# Shaping a nanobody against a Pantoea antitoxin

An arginine, with its long arm and positively charged tip, sits on a helix of the target, an antitoxin from Pantoea. The binder is a nanobody. All structures and outcomes here are computed, so real binding may differ.

Target sequence: MRYPVDVIPSSCGFIIFCRDIPEAQGHGETSECALQNCRETLIAVLDDRFTAREAIPLPGEVDGHFIDVPLSIAAKVLLLNEVVEQGVSNSELAKRIGLPRQEITRILNLNHTTKIDTIQKAMSALGKTLMLRVC

Starting nanobody: QVQLVESGGGLVQSGDSLRLSCTASGRTFIINEMGWYRQAPGKRRELVADITLTGSANYADSVKGRFTISRDNTKDTVYLQMNSLKPEDTAVYYCNAYVVSINEDYWGKGTQVTVSS

Structure prediction before any mutation:
């Protein structure tokens, strides 16, 4: 999952922002520092969306610079978007999977490690199948 | 801590309507899910309805079409409109609030609803 970014030179270095998630920005004296700062801000914005149960915009076409989102985070982003799309409560999802509501909260939290099979169970309970491809 | 105050319970006749309300107060948290549970004498507490922050509602089969849940996010208040009440709806009704950021449930003290034939 790769989010395109725009790199803007400034008098004091570089400004980088995520095209699809404009609140994710980074500044730095070098483009590498600005990119790392933008990556950290992007992850923080994603964390806030998970807590608020708000859909995360999926990335558009990459035509230059980008931030690569780890697969573990990308899988959770796809799950969150499906939960939000269908309007399913943590209570209801917990019932479908046979887990406590508190475990659904952990699955939908980027700061908790979740097995890929558990994410797949949650997607299946939403009538969806998580698929992987190697390019 | 979050405190929940229910109101609107009472004694009514079969076919009547009641409206329950529940207001959350205390610490400032986003309350992600609010809902109503009920417990009749000798029975387990069961979910009646819940509603997400964005307004998506879920209902128990026994109340679908008769009960409507809604919430006012600016007042942290959830409502249960109960129409076409039956004696089987007689129970103590409990408000629930769930806060994702701290992974905590909060419960009200309950309000009695009694439906006579």
């Amino acid at each position: 999952m790769r989010y395109p970014v725009d790199v803007i030179p400034s008098s004091c270095g570089f400004i980088i922002f995520c095209r699809d998630i404009p609140e994710a920005q980074g500044h730095g004296e070098t483009s590498e520092c600005a990119l790392q700062n933008c990556r950290e801000t992007l992850i923080a914005v994603l964390d806030d969306r998970f807590t608020a149960r708000e859909a995360i915009p999926l990335p558009g076409e990459v035509d230059g610079h980008f931030i690569d989102v780890p697969l573990s985070i990308a899988a959770k982003v796809l799950l969150l978007n499906e939960v939000v799309e269908q309007g399913v409560s943590n209570s209801e999802l917990a019932k479908r999977i046979g887990l406590p509501r508190q475990e659904i909260t952990r699955i939908l939290n980027l700061n908790h490690t979740t097995k890929i099979d558990t994410i797949q169970k949650a997607m299946s309970a939403l009538g969806k199948t998580l698929m992987l491809r190697v390019c | 801590q979050v405190q929940l105050v229910e109101s609107g319970g009472g004694l009514v006749q079969s076919g009547d309507s009641l409206r329950l309300s529940c207001t959350a107060s205390g610490r400032t948290f986003i309350i992600n899910e609010m809902g109503w549970y009920r417990q009749a004498p000798g029975k387990r507490r069961e979910l009646v309805a819940d509603i997400t922050l964005t307004g998506s509602a879920n209902y128990a089969d026994s109340v679908k079409g008769r009960f409507t849940i809604s919430r006012d996010n600016t007042k942290d208040t959830v409502y249960l409109q109960m129409n076409s009440l039956k004696p089987e709806d007689t129970a103590v009704y409990y408000c629930n609030a769930y806060v994702v950021s701290i992974n905590e449930d909060y419960w009200g003290k309950g309000t009695q609803v009694t439906v006579s034939s």

That arginine is the target's R101. Residues are numbered sequentially along each chain, without an antibody numbering scheme. Every change is made in the binder, and each mutant is compared with the current lead, initially the starting design.

## 1. Y98F and V100I

Problem: The starting design has no reliable placement, so the contacts of CDR3 residues Y98 and V100 are unknown. Do Y98F and V100I strengthen, weaken or preserve predicted binding?

Solution: They strengthen it greatly, and this mutant becomes the current lead. F98 rests against target N90 and R101, and I100 against target T51 and R53. The more hydrophobic pair may suit the carbon portions of these polar residues, though neither change can be credited alone.

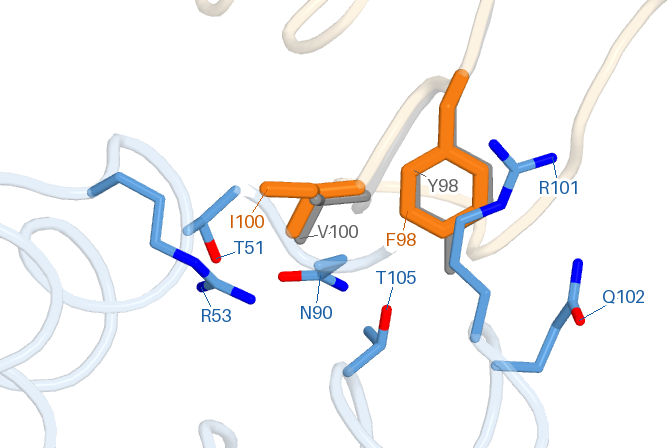
Y98F and V100I near target T51, R53, N90 and R101, with old side chains gray, new ones orange and target residues blue. Only one of the repeated predictions is pictured each time, with dashes for its possible hydrogen bonds; a bond that most other predictions lack is treated as absent in the text.

## 2. N103H

Problem: In CDR3, N103 lies against target Q102 and T105, hydrogen-bonding to T105 and the Q102 backbone. Does N103H compromise recognition?

Solution: Yes, predicted recognition suffers badly, and the lead stands. The mutant has no dependable pose. A bulkier ring probably cannot reproduce the small amide's bonding geometry.

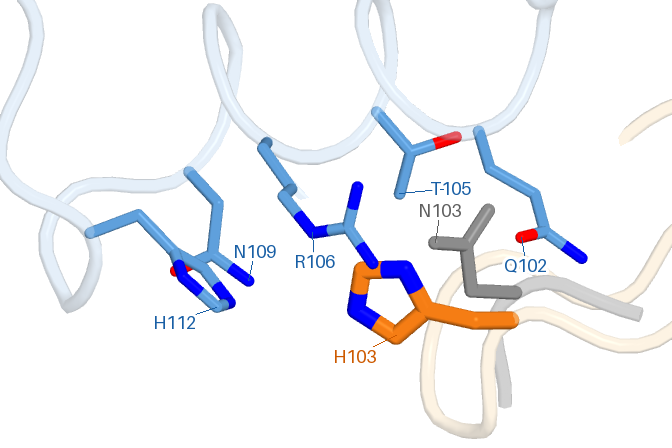
N103H beside target Q102 and T105.

## 3. S56L

Problem: In CDR2, S56 sits against target G87. If the binder carried S56L, would binding get stronger?

Solution: No, it is predicted to weaken sharply, so serine stays. No credible placement emerges, perhaps because leucine needs more room than this approach to the target's backbone allows.

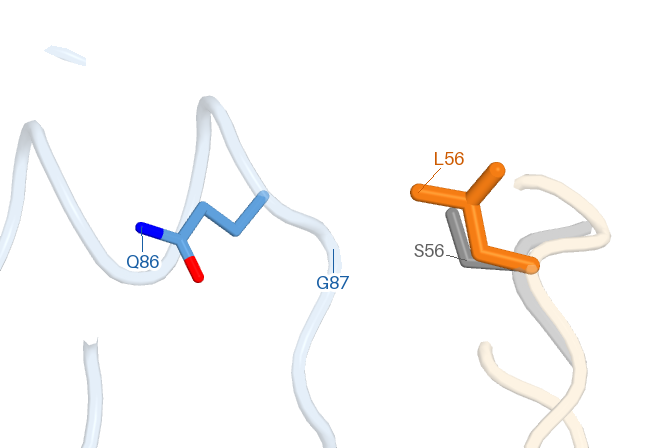
S56L beside target Q86 and G87.

## 4. S56G

Problem: S56G removes the side chain resting on target G87. Should it go into affinity maturation?

Solution: Yes; it boosts predicted binding and joins the lead. G56 only grazes G87, while binder N58 gains a hydrogen bond to target S89. Glycine's small size and flexibility may let CDR2 settle better.

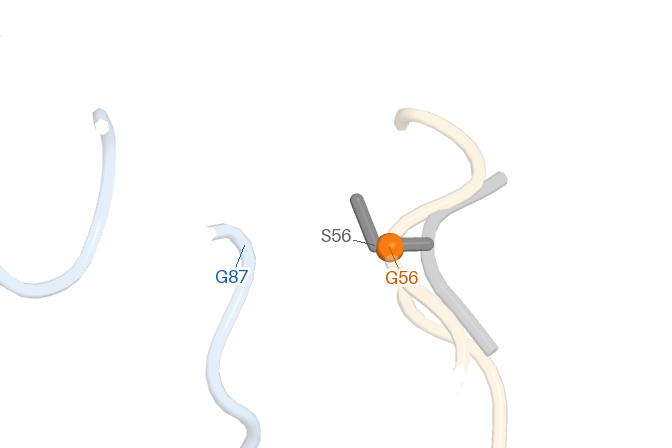
S56G beside target G87.

## 5. D50R and F98D

Problem: In CDR2, D50 hydrogen-bonds to target S89, while F98 leans on target N90 and R101. Is the D50R and F98D mutant an upgrade or a downgrade?

Solution: A large predicted downgrade, so both are dropped. The pose becomes uncertain. Reversing a charge or losing the ring's packing could each be responsible.

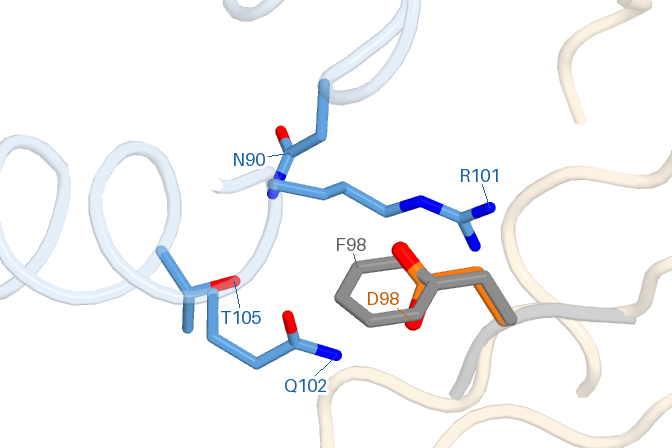
F98D laid onto the earlier design's pose, near target N90 and R101.

## 6. T52I

Problem: In CDR2, T52 touches target S89. What is the best estimate of how T52I affects binding?

Solution: It roughly preserves binding, by this estimate, and the lead keeps threonine. I52 reaches target G87 as well as S89. The similarly branched side chain apparently fits, with little net benefit.

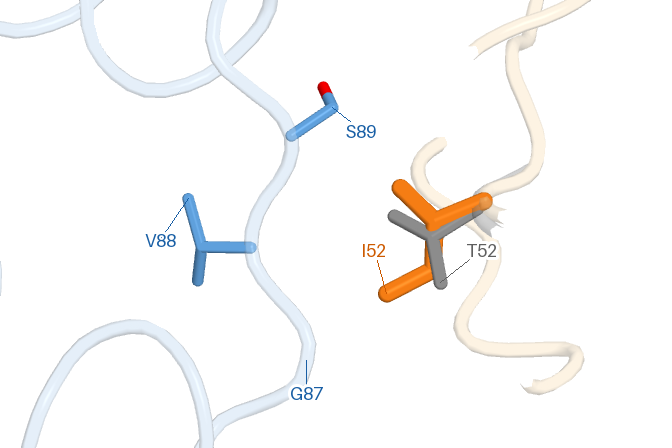
T52I along target G87, V88 and S89.

## 7. D105S

Problem: In CDR3, D105 lies against target R101 and forms a salt bridge with it. Does D105S compromise recognition?

Solution: Yes, severely in the prediction, and aspartate stays. S105 scarcely reaches R101. Binder E33 picks up a salt bridge to that arginine but loses a hydrogen bond to target S91, and binder N103 gains a backbone hydrogen bond to target Q102. This rearrangement seems a poor substitute for the original charge pair.

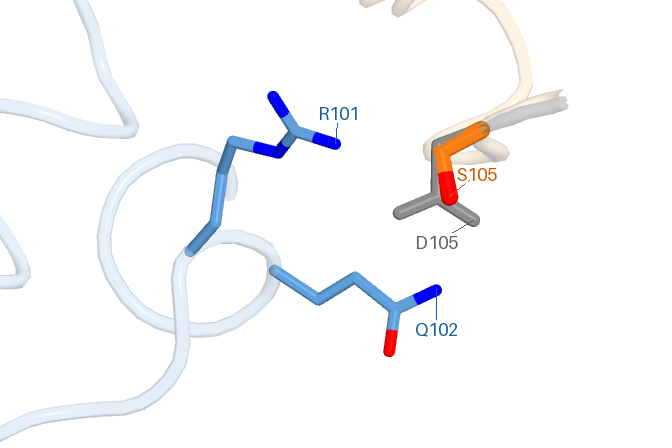
D105S near target R101 and Q102.

## 8. D50A and Y59S

Problem: D50 hydrogen-bonds to target S89, whereas Y59, also in CDR2, has no lasting target contact. With D50A and Y59S, would binding get stronger?

Solution: No, it is expected to weaken, and neither is kept. A50 only brushes target S89 and S91, and S59 makes no lasting contact either. Binder N58 shifts its hydrogen bond to the S89 backbone, binder D105 gains one to target Q102, and binder E33 loses its packing on target N90. The missing carboxylate is a plausible cause, but Y59S may contribute.

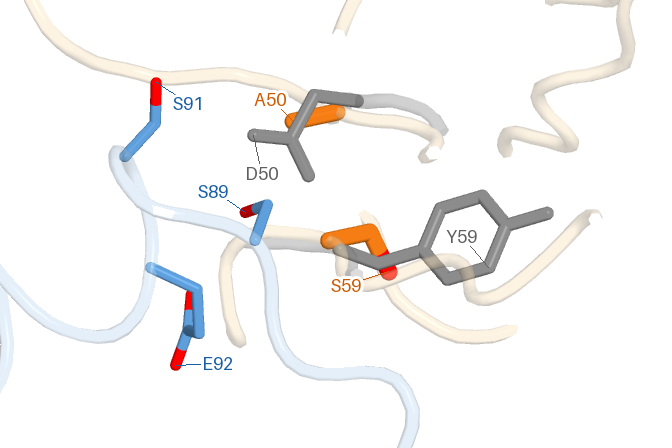
D50A and Y59S, with target S89, S91 and E92.

## 9. D50S

Problem: D50S puts a hydroxyl in place of the carboxylate that bonds to target S89. Does it belong in affinity maturation?

Solution: No; it strongly undermines predicted binding, so D50 remains. S50 still hydrogen-bonds to S89, and binder N58 gains a bond to that residue's backbone. These contacts do not explain the loss; aspartate's charge or reach may matter.

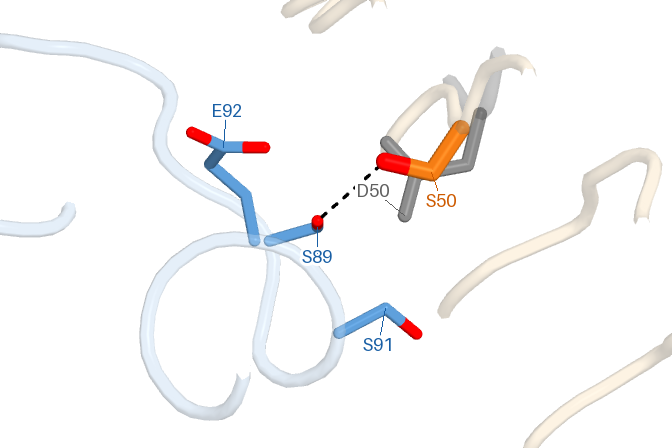
D50S near target S89, S91 and E92.

## 10. T52I and N58F

Problem: T52 touches target S89, while N58, also in CDR2, hydrogen-bonds to S89 and rests on target E92. Is combining T52I with N58F an upgrade or a downgrade?

Solution: A predicted upgrade, and both enter the lead. I52 covers target G87 and S89, F58 lies against target E92 and K95, and binder D50 gains a hydrogen bond to target S91. Since T52I alone is about neutral, N58F probably drives the gain, perhaps by laying its ring along those long side chains.

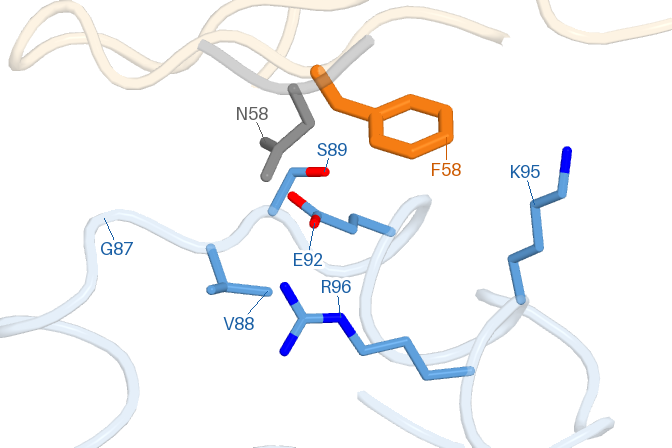
N58F near target S89, E92 and K95.

## 11. F98L and N103H

Problem: F98 contacts target N90 and R101, and N103 hydrogen-bonds to target Q102 and T105. Do F98L and N103H strengthen, weaken or preserve binding?

Solution: They weaken it greatly, by this estimate, and are discarded. L98 contacts only N90, H103 just skims target T105 and N109, and binder E33 loses its hydrogen bonds to target S91. N103H is already damaging alone in an earlier lead, so leucine's share is unclear.

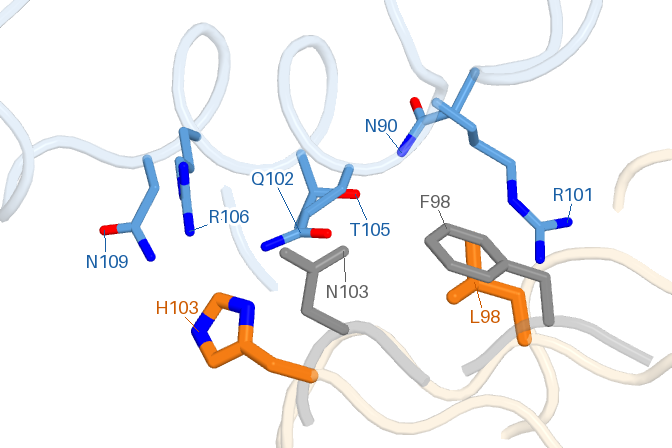
F98L and N103H near target N90, R101, Q102 and T105.

## 12. I52M

Problem: I52 rests on target G87 and S89. Does I52M compromise recognition?

Solution: Yes, predicted recognition declines, and isoleucine stays. M52 keeps both contacts and adds target V88, so the contacts alone do not explain the decline. A flexible, unbranched chain may sit less firmly here than isoleucine or threonine.

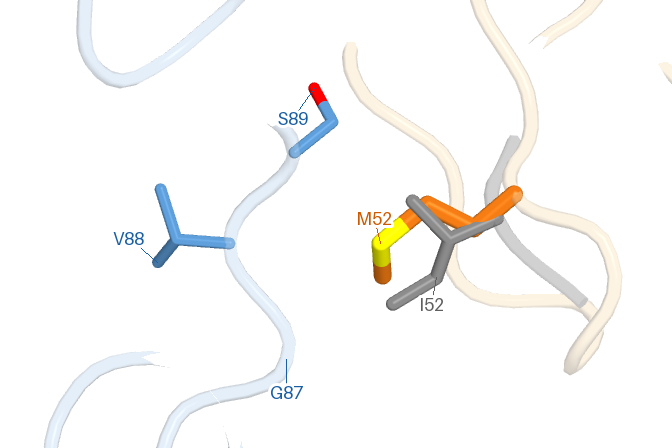
I52M along target G87, V88 and S89.

## 13. I100M and S101R

Problem: I100 presses on target T51 and R53, and its CDR3 neighbour S101 hardly meets target T51. With I100M and S101R, would binding get stronger?

Solution: No, it is modelled as much weaker, leaving the lead unchanged. M100 retains only R53, and the binder's new arginine finds no stable target partner, although binder E33 gains a salt bridge to target R101. Lost packing or added positive charge near the target's arginines could be responsible.

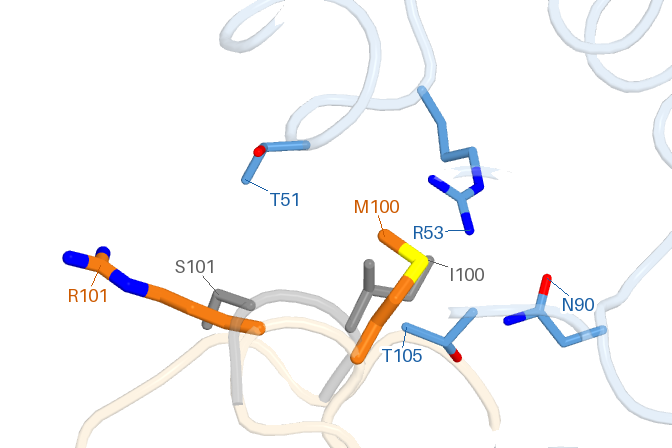
I100M and S101R, with target T51 and R53.

## 14. E33S and S101Q

Problem: In CDR1, E33 lies against target S89 and N90, hydrogen-bonding to the N90 and S91 backbone and the S91 side chain. Binder S101 grazes target T51. Should E33S and S101Q go into affinity maturation?

Solution: No; predicted binding falls steeply, and neither is adopted. The mutant cannot be placed reliably. Serine is probably too short to maintain glutamate's network, though S101Q may share the blame.

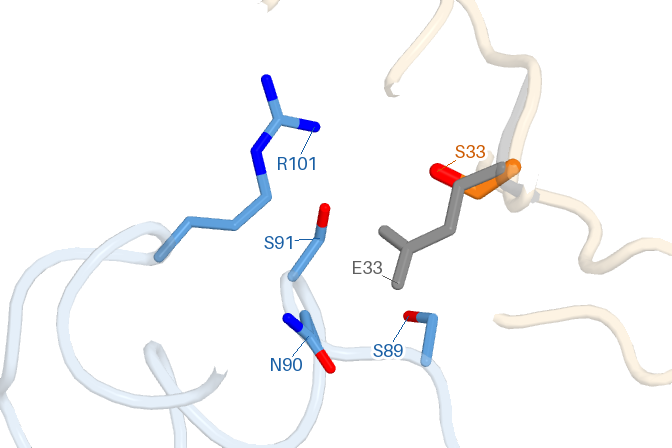
E33S laid onto the earlier design's pose, near target S89, N90 and S91.

## 15. I52V and F58T

Problem: I52 covers target G87 and S89, and F58 covers target E92 and K95. Is the I52V and F58T mutant an upgrade or a downgrade?

Solution: A large predicted downgrade, so the lead holds. V52 keeps both contacts, but T58 reaches only E92. Binder E33 loses its hydrogen bond to the backbone of target S91, and binder D50 loses its bond to S91 too. Removing the ring seems the likelier cause, though the changes are not separated.

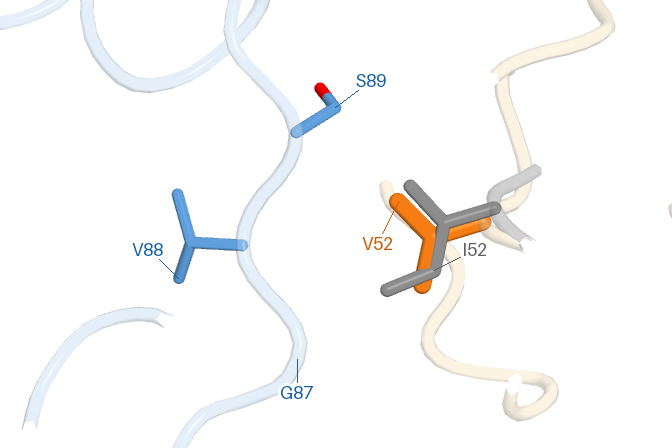
I52V along target G87, V88 and S89.

## What the target wants

The best design is mutant 10, carrying T52I, S56G, N58F, Y98F and V100I. It has a confidently modelled interface and is predicted to bind far better than the start.

Final nanobody: QVQLVESGGGLVQSGDSLRLSCTASGRTFIINEMGWYRQAPGKRRELVADIILTGGAFYADSVKGRFTISRDNTKDTVYLQMNSLKPEDTAVYYCNAFVISINEDYWGKGTQVTVSS

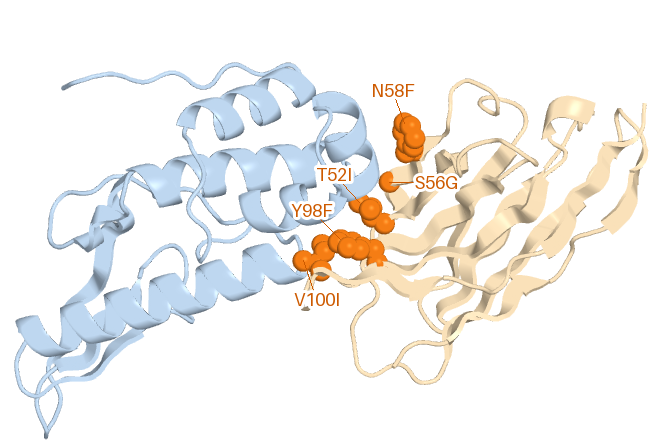
The final complex, with the target pale blue, the binder pale orange and side chains that differ from the start as orange spheres.

The predictions favor surrounding target R101 with a salt bridge from binder D105, packing from F98, and hydrogen bonds from framework Y37 and CDR3 N96, the last two untested by changes. They favor acidic binder residues at 33 and 50 to hydrogen-bond with target S89 to S91, and a small amide at 103 for target Q102 and T105.

Around these polar contacts, the favored binder has a branched side chain at 52, glycine at 56, an aromatic ring at 58 against target E92 and K95, and isoleucine at 100 against target T51 and R53. The predictions argue against bulk at 56, methionine at 52, histidine at 103 and serine in place of either D50 or D105.